Shaping a minibinder against a MarR family regulator

The binder in this tutorial covers a mostly helical surface on a MarR family transcriptional regulator from Bacillales. Leucine, valine, methionine and phenylalanine make the middle of this surface hydrophobic, while charged and polar side chains line its edges. The binder has 66 residues and meets it with two helices. All structures and binding outcomes described here are computed, not measured.

Target sequence: MQQLFDIFLKTGLRPFAMYSETAHLEKEFTRSDITTMLILSLRGEQPMSVLATELGAPLSSMTSIAKRLERKGIIKRKTSAQDQRVTLVMLTDEGKIKAEESMSIMENMLERVQEALSQEELEQFVKLVLKIARVFQSPDRTSTNNPSNQSVKRIKIDD

Starting binder sequence: PTEEELEDTLFIQLFLVRLAIRTLEQRAEATGDGEERRRLEDEIEILEQYAPDLVEAYDRAVAAMQ

Predicted complex (target, then binder):
Amino acid sequence: MQQLFDIFLKTGLRPFAMYSETAHLEKEFTRSDITTMLILSLRGEQPMSVLATELGAPLSSMTSIAKRLERKGIIKRKTSAQDQRVTLVMLTDEGKIKAEESMSIMENMLERVQEALSQEELEQFVKLVLKIARVFQSPDRTSTNNPSNQSVKRIKIDD
Amino acid sequence: PTEEELEDTLFIQLFLVRLAIRTLEQRAEATGDGEERRRLEDEIEILEQYAPDLVEAYDRAVAAMQ
């Protein structure tokens, strides 16, 4: 299971949309770049620490993303006048345009995957994702790793 | 893990969770059974708690495009 999960993480859904109209965005931006642009597009100006929390990323990773995007003219950074330890991040006008392109790519990728899978495959996929999500929601079981794979027992009993 | 691998992992997790939510939403919209709709909505809530800030930001950004 760990090997299979690692393979999915490393290969991902990389380039289902990338061979045509979206290839230029993939050449310029990582997936985290795209997610950052999306968050800033909706929420506007954000502190770096808040943005890192929203991405679920260490602040060092967020700083690297911000430096890369700033060099590309996508974001601006400024120090808060209220608290000089706070760095604020906002999209430039070019950044807003790129964020809209990125949203269209994500929606297109979701639609293409839904069209490629049968309804039964989608239902099985959703079931598996829910089982994984329930593991993280259930604090009583967070410390046991070995036969926690006995989630099969839960599944068979409750399903 | 490298910084790039971590970033790719988080994006892939968001994509997979969003795909599951989108599938459940479509099914909840299609069903005429109120009990099944409520069950599907509960399952959506479970997934939203899994990665709440990223899912919320994604959904709002999509709505802003409309």

Each step applies a few mutations to the running best, initially the starting binder, and compares the result with it. Because mutations arrive together, explanations of their individual effects are inferences.

Step 1 combines R18L, Q26T and I46L, and predicted binding is essentially unchanged. The pose shifts, and L46 on the binder's second helix keeps the old contacts with target A133 and R134 while trading L130 for Q137. On the first helix, T26 loses the hydrogen bond to target Q114, and position 18 only grazes the target before and after. These changes seem tolerable together, but none is kept.

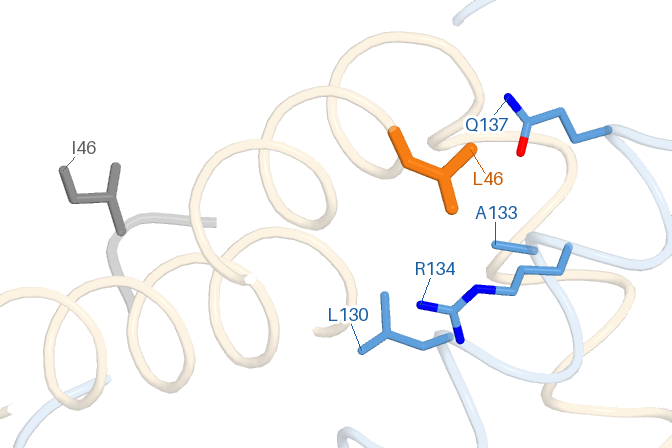
Binder I46L near target L130, A133, R134 and Q137, with the old binder laid onto the new pose, the old side chain gray, the new one orange and target residues blue. The close-ups each come from a single predicted structure, whose polar contacts are dashed; the text goes by what most predictions agree on, which may be fewer bonds.

Step 2 tries T23M, D53N and E56W, and the predicted effect is negative. Binder T23 originally hydrogen-bonds to target Q114 and rests against V126, whereas positions 53 and 56 make no lasting contact. The variant cannot be placed reliably on the target, so its contacts are unknown. Methionine may be too long for the site, and it lacks threonine's hydroxyl.

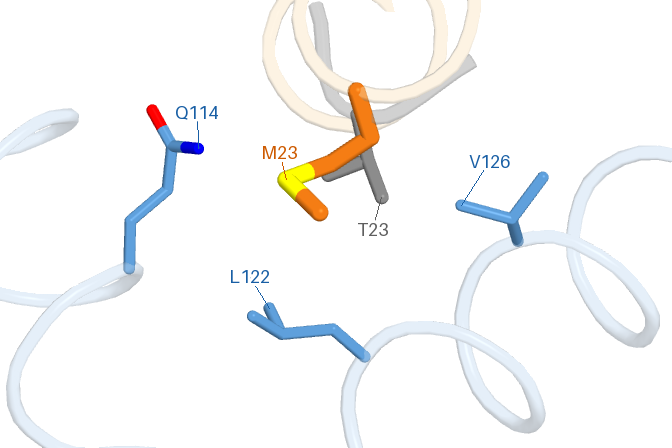
Binder T23M with target Q114, L122 and V126.

In step 3, F15N and E43L are predicted to impair binding. F15, on the binder's first helix, sits among target M106, M109, L110 and V113, a greasy patch ill suited to a small polar amide. E43, on the second helix, forms a salt bridge with target R134 that leucine cannot make. Either loss could explain why no dependable pose emerges.

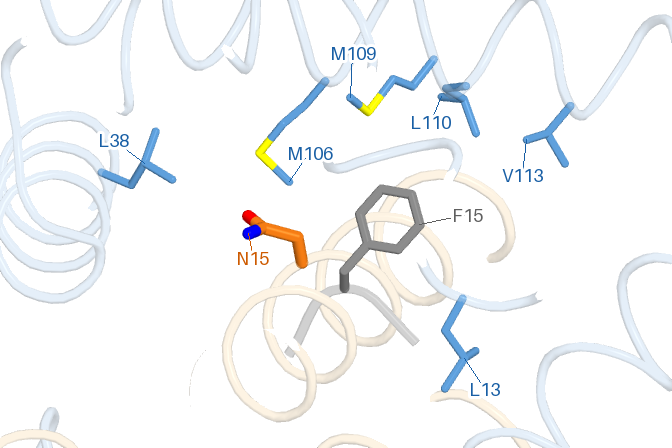
Binder F15N with target residues including M106, M109, L110 and V113.

Step 4 pairs L19T with E43H, also with a negative predicted effect. Binder L19 normally lies against target L110, V113, Q114 and F125, and threonine offers less reach and less nonpolar surface. Histidine meanwhile removes the negative charge facing target R134. The new pose is too uncertain to tell which matters more.

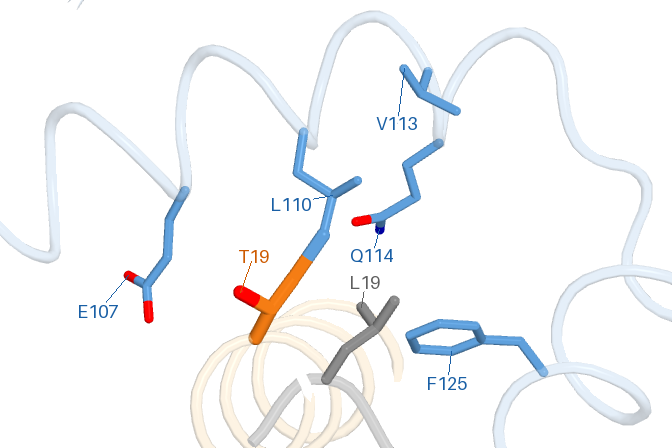
Binder L19T with target L110, V113, Q114 and F125.

Step 5 brings F15V, Q26M and E43R, which are predicted to weaken binding. Valine is hydrophobic but probably too small to cover the phenylalanine's patch. Methionine gives up the amide that bonds to target Q114, and arginine puts a positive charge where target R134 had an acidic partner. No reliable pose is available to check these ideas.

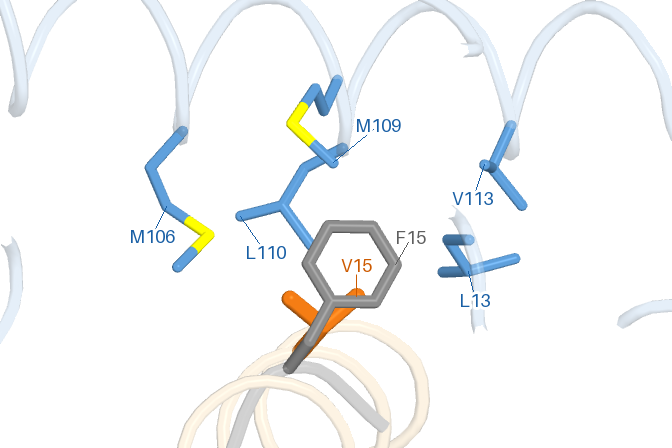
Binder F15V, laid onto the earlier design's pose, with target M106, M109, L110 and V113.

For Q26M, L47E and Q49V in step 6, the predicted effect is negative. Binder L47 covers target V129 and L130, and burying a glutamate there would be costly. The hydrogen bond from binder Q26 is again forfeited, while Q49 has only a glancing contact with target Q137 to lose. The variant's placement is unresolved.

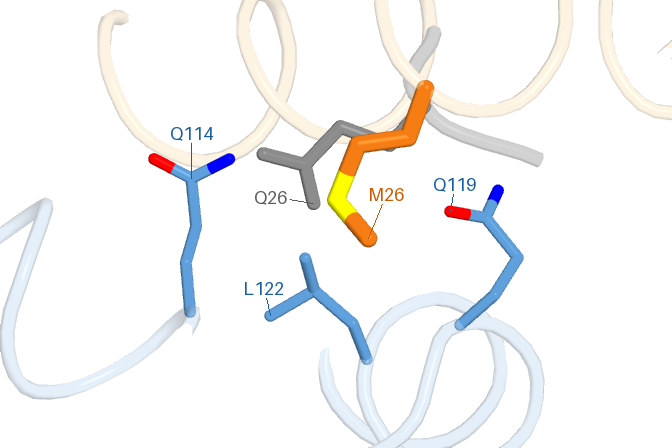
Binder Q26M with target Q114, Q119 and L122.

Step 7 introduces R22I and E56I and is predicted to impair binding. R22, on the binder's first helix, forms a salt bridge with target E107, hydrogen-bonds to Q114 and leans on L110. Isoleucine could supply only the nonpolar part of that role. The new pose is uncertain, but since binder E56 has no steady partner, losing the arginine is the likelier cause.

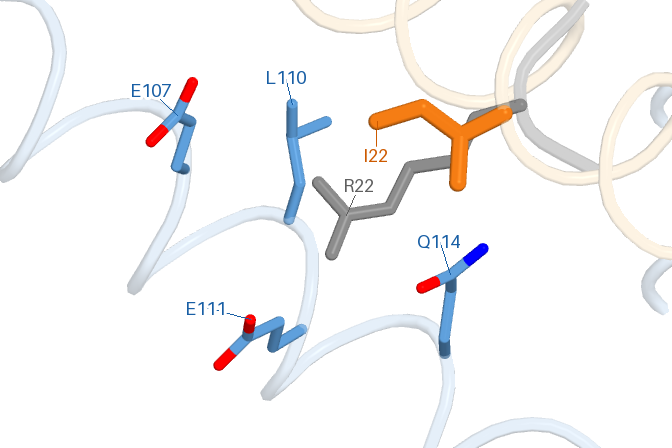
Binder R22I with target E107, L110, E111 and Q114.

Step 8, with L6K and R22E, has a negative predicted effect as well. Binder L6 makes no persistent contact, while reversing the charge at position 22 would set one glutamate against another, target E107. Repulsion is plausible, although the variant yields no trustworthy pose.

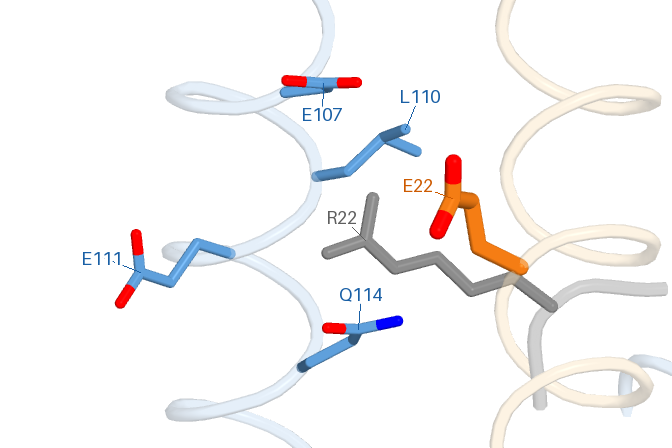
Binder R22E with target E107, L110, E111 and Q114.

In step 9, R22H, L54E and R60E lower predicted binding and leave the pose undefined. Histidine is shorter than arginine and mostly neutral, making it a poor partner for target E107. Binder L54 and R60 do not steadily touch the target, though replacing them could disturb the binder's own fold. The starting design is still the running best.

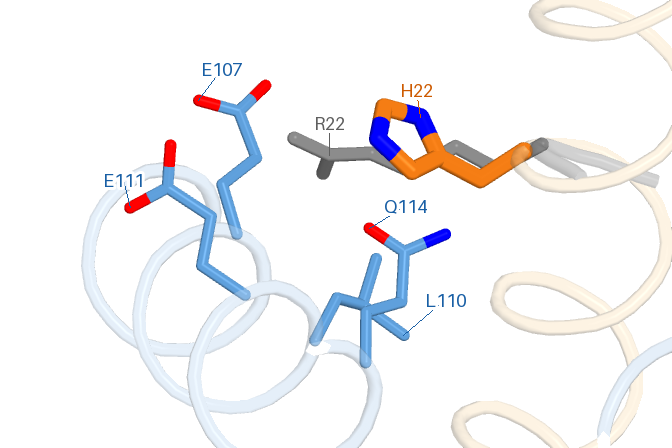
Binder R22H with target E107, L110, E111 and Q114.

Step 10 applies Q26T and P52D, and the predicted effect is positive. The local contacts do not explain it: T26 loses the hydrogen bond to target Q114, and D52, replacing a proline with no steady contact, lands near the like charge of target D6. However, the pose shifts. Binder E4 and D8 now engage target R14, while contacts with target R31 and S32 disappear, as does the hydrogen bond from binder T23 to target Q114. Removing proline from the second helix may let the binder settle differently. Both mutations enter the running best.

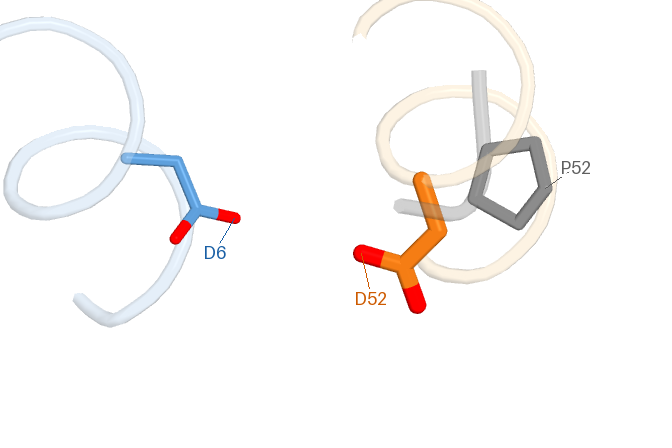
Binder P52D with target D6, the old binder laid onto the new pose.

Step 11 tests L16V, A20D and D53A, with a strongly negative predicted effect. Binder A20 fits against target V126 and V129, where aspartate would bring charge into a nonpolar space. Valine at 16 may fall short of target F125, which the leucine touches, while binder D53 only brushes target Q137. The variant has no credible pose.

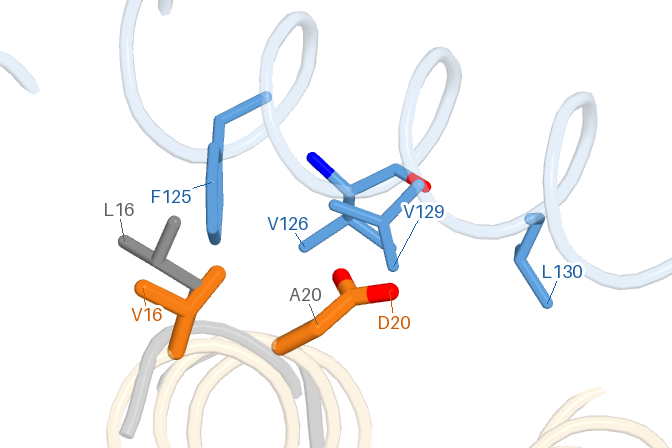
Binder A20D and L16V, laid onto the earlier design's pose, with target F125, V126, V129 and L130.

In step 12, F15I and L19D are predicted to impair binding severely. Both alter the hydrophobic center, shrinking the side chain against target M106, M109 and V113 and charging the one against target L110, L122 and F125. The complex can no longer be modelled with confidence, which fits the earlier results at these positions.

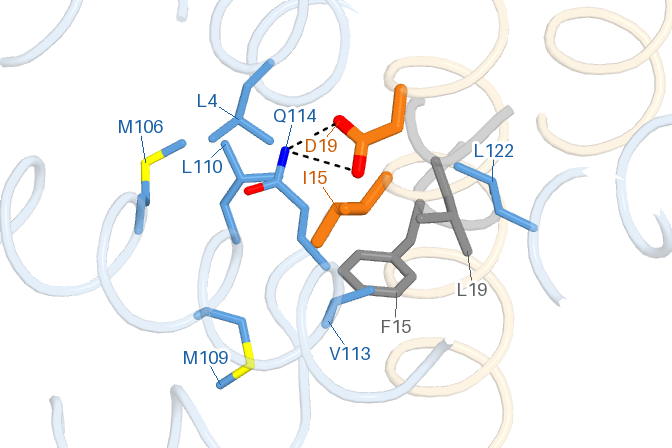
Binder F15I and L19D with target M106, M109, L110, V113, Q114 and L122.

Step 13 makes E7Q and Y58F, and the predicted effect is neutral. Binder Q7 gives up a salt bridge with target R14 but hydrogen-bonds to target R31 and the backbone of K10, perhaps an even exchange. Binder F58 rests on target K10 as the tyrosine does, suggesting that the hydroxyl adds little. The running best stays as it is.

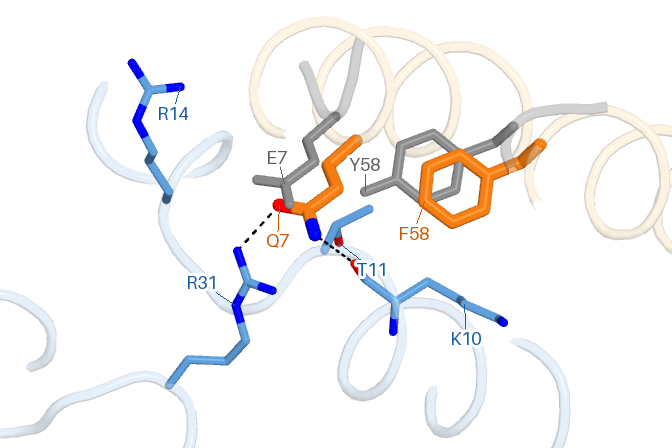
Binder E7Q and Y58F with target K10, T11, R14 and R31.

Step 14 combines E7D, A20F and I46E, and predicted binding falls sharply. Phenylalanine probably crowds the space that alanine occupies against target V126 and V129. Glutamate at 46 replaces a hydrophobic partner of target L130, and aspartate at 7 shortens the reach toward target R14. Without a reliable pose, these effects cannot be separated.

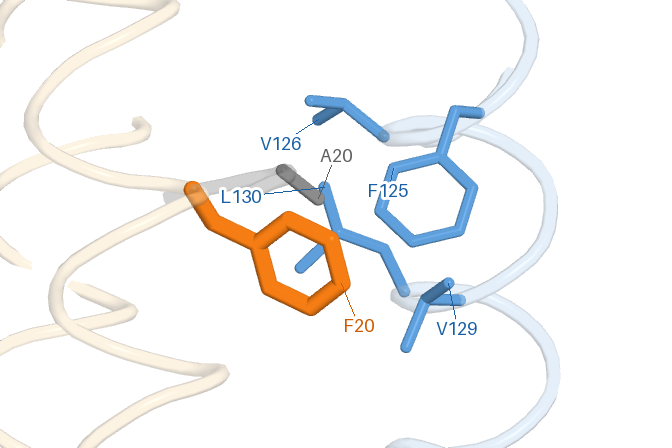
Binder A20F with target F125, V126, V129 and L130.

For step 15, E7D, F15I and D59A have a negative predicted effect. Where binder F15 spans target M106, M109, L110 and V113, isoleucine reaches only L110, supporting the idea that this site needs size as well as hydrophobicity. Binder D7 keeps the salt bridge with target R14, but A59 loses one with target K10, which may also contribute.

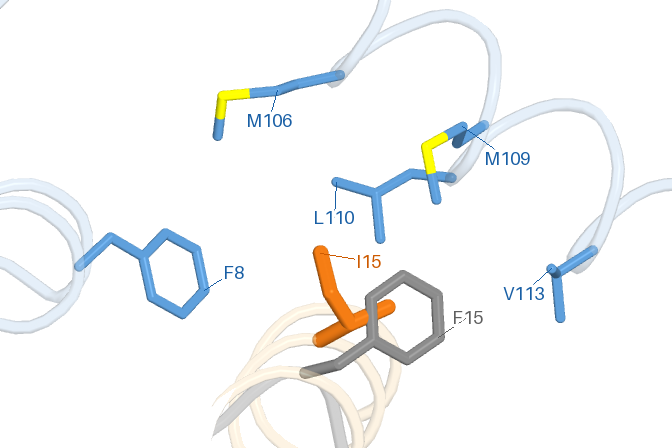
Binder F15I with target F8, M106, M109, L110 and V113.

Step 16 introduces R18E, T26Q and D53R, which are predicted to improve binding greatly. In the running best, binder R18 pairs with target E107 and touches L110. E18 keeps the L110 contact but turns to the target's N-terminus, hydrogen-bonding to the backbone of M1 and lying against L4. Binder E7 and L10 also gain contact with target I7, although a few contacts elsewhere lapse. The restored Q26 and the new R53 merely skim target Q114 and F136, respectively, so a closer fit to the target's N-terminal helix is the likeliest explanation. All three mutations are carried forward.

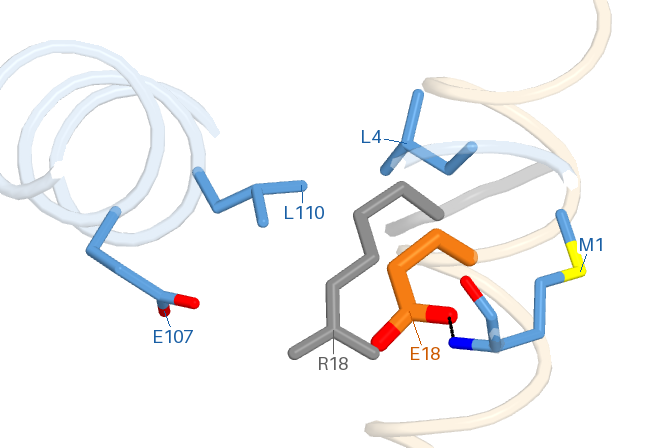
Binder R18E with target M1, L4, E107 and L110.

In step 17, L10E and E18G have a large negative predicted effect. Glycine loses the hydrogen bond to target M1 and scarcely reaches L4, while glutamate at 10 gives up leucine's packing against target I7. The pose shifts, and binder F11 also leaves target L4. Contacts gained elsewhere apparently do not compensate, and glycine may loosen the binder's helix too.

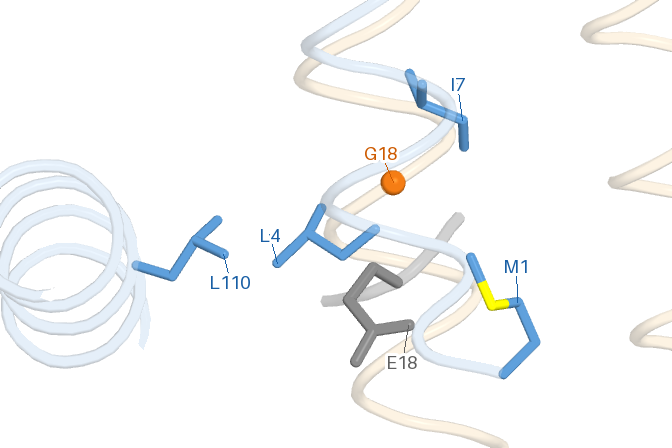
Binder E18G with target M1, L4, I7 and L110.

Step 18 pairs D8G with F11V and is predicted to impair binding heavily. The ring of binder F11 nestles among target L4, I7, F8, P15, F16 and M106, of which valine retains only P15 and F16. Glycine at 8 removes a salt bridge with target R14. Both the emptied pocket and the lost charge pair probably count.

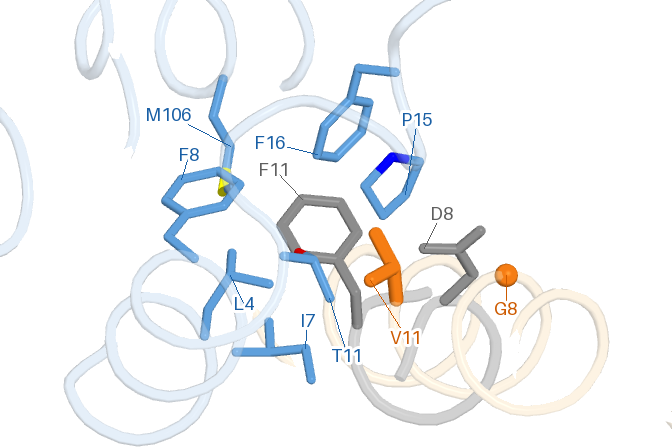
Binder F11V and D8G with target L4, I7, F8, P15, F16 and M106.

Step 19 tries I12G, V17I and D52P, and the predicted effect is strongly negative. Proline at 52 loses aspartate's hydrogen bond to target Q3, and isoleucine at 17 fails to keep valine's contact with target M1. Position 12 has no steady contact either way, though glycine could destabilize the first helix. As in step 10, the design without proline fares better, but neither step isolates that mutation.

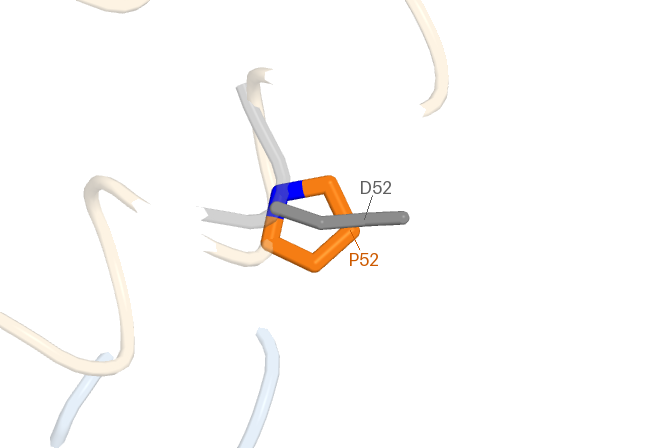
Binder D52P, with the old binder laid onto the new pose.

The overall best is the design from step 16, which differs from the start by R18E, P52D and D53R. It is predicted to bind far better than the starting binder, with a confidently modelled interface.

Final binder sequence: PTEEELEDTLFIQLFLVELAIRTLEQRAEATGDGEERRRLEDEIEILEQYADRLVEAYDRAVAAMQ

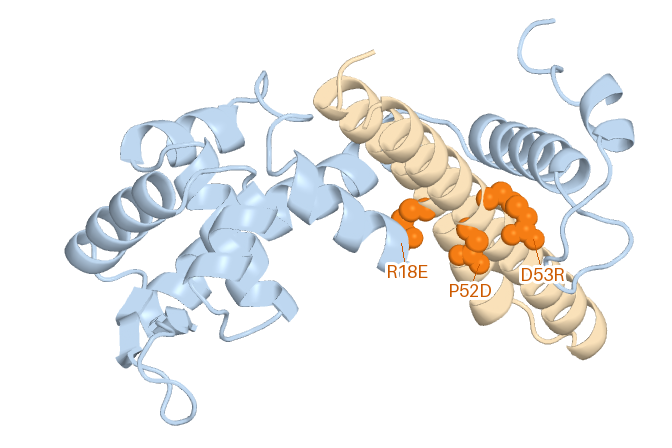
The whole final complex, with the target pale blue, the binder pale orange and side chains that differ from the start as orange spheres.

Against this target, the predictions favor a hydrophobic stripe along the binder's first helix. It has large aromatic rings at 11 and 15, for the target patches around F8 and M109, and leucines at 16 and 19 against target F125. A small alanine at 20 and threonine at 23 suit target V129 and V126. On the second helix, aliphatic side chains at 46 and 47 and tyrosine at 50 extend the cover from target V129 to F136.

Around that stripe, the predictions favor acidic residues at binder positions 4, 7 and 8 for target R14, with glutamine tolerated at 7. They also favor arginine at 22 for target E107, glutamate at 43 for target R134, and glutamate at 18 and aspartate at 52 to hydrogen-bond with the target's N-terminal end, supported by leucine at 10. They argue against shrinking the aromatic anchors, placing charge at 19, 20, 46 or 47, adding bulk at 20, and introducing glycine or proline into the helices.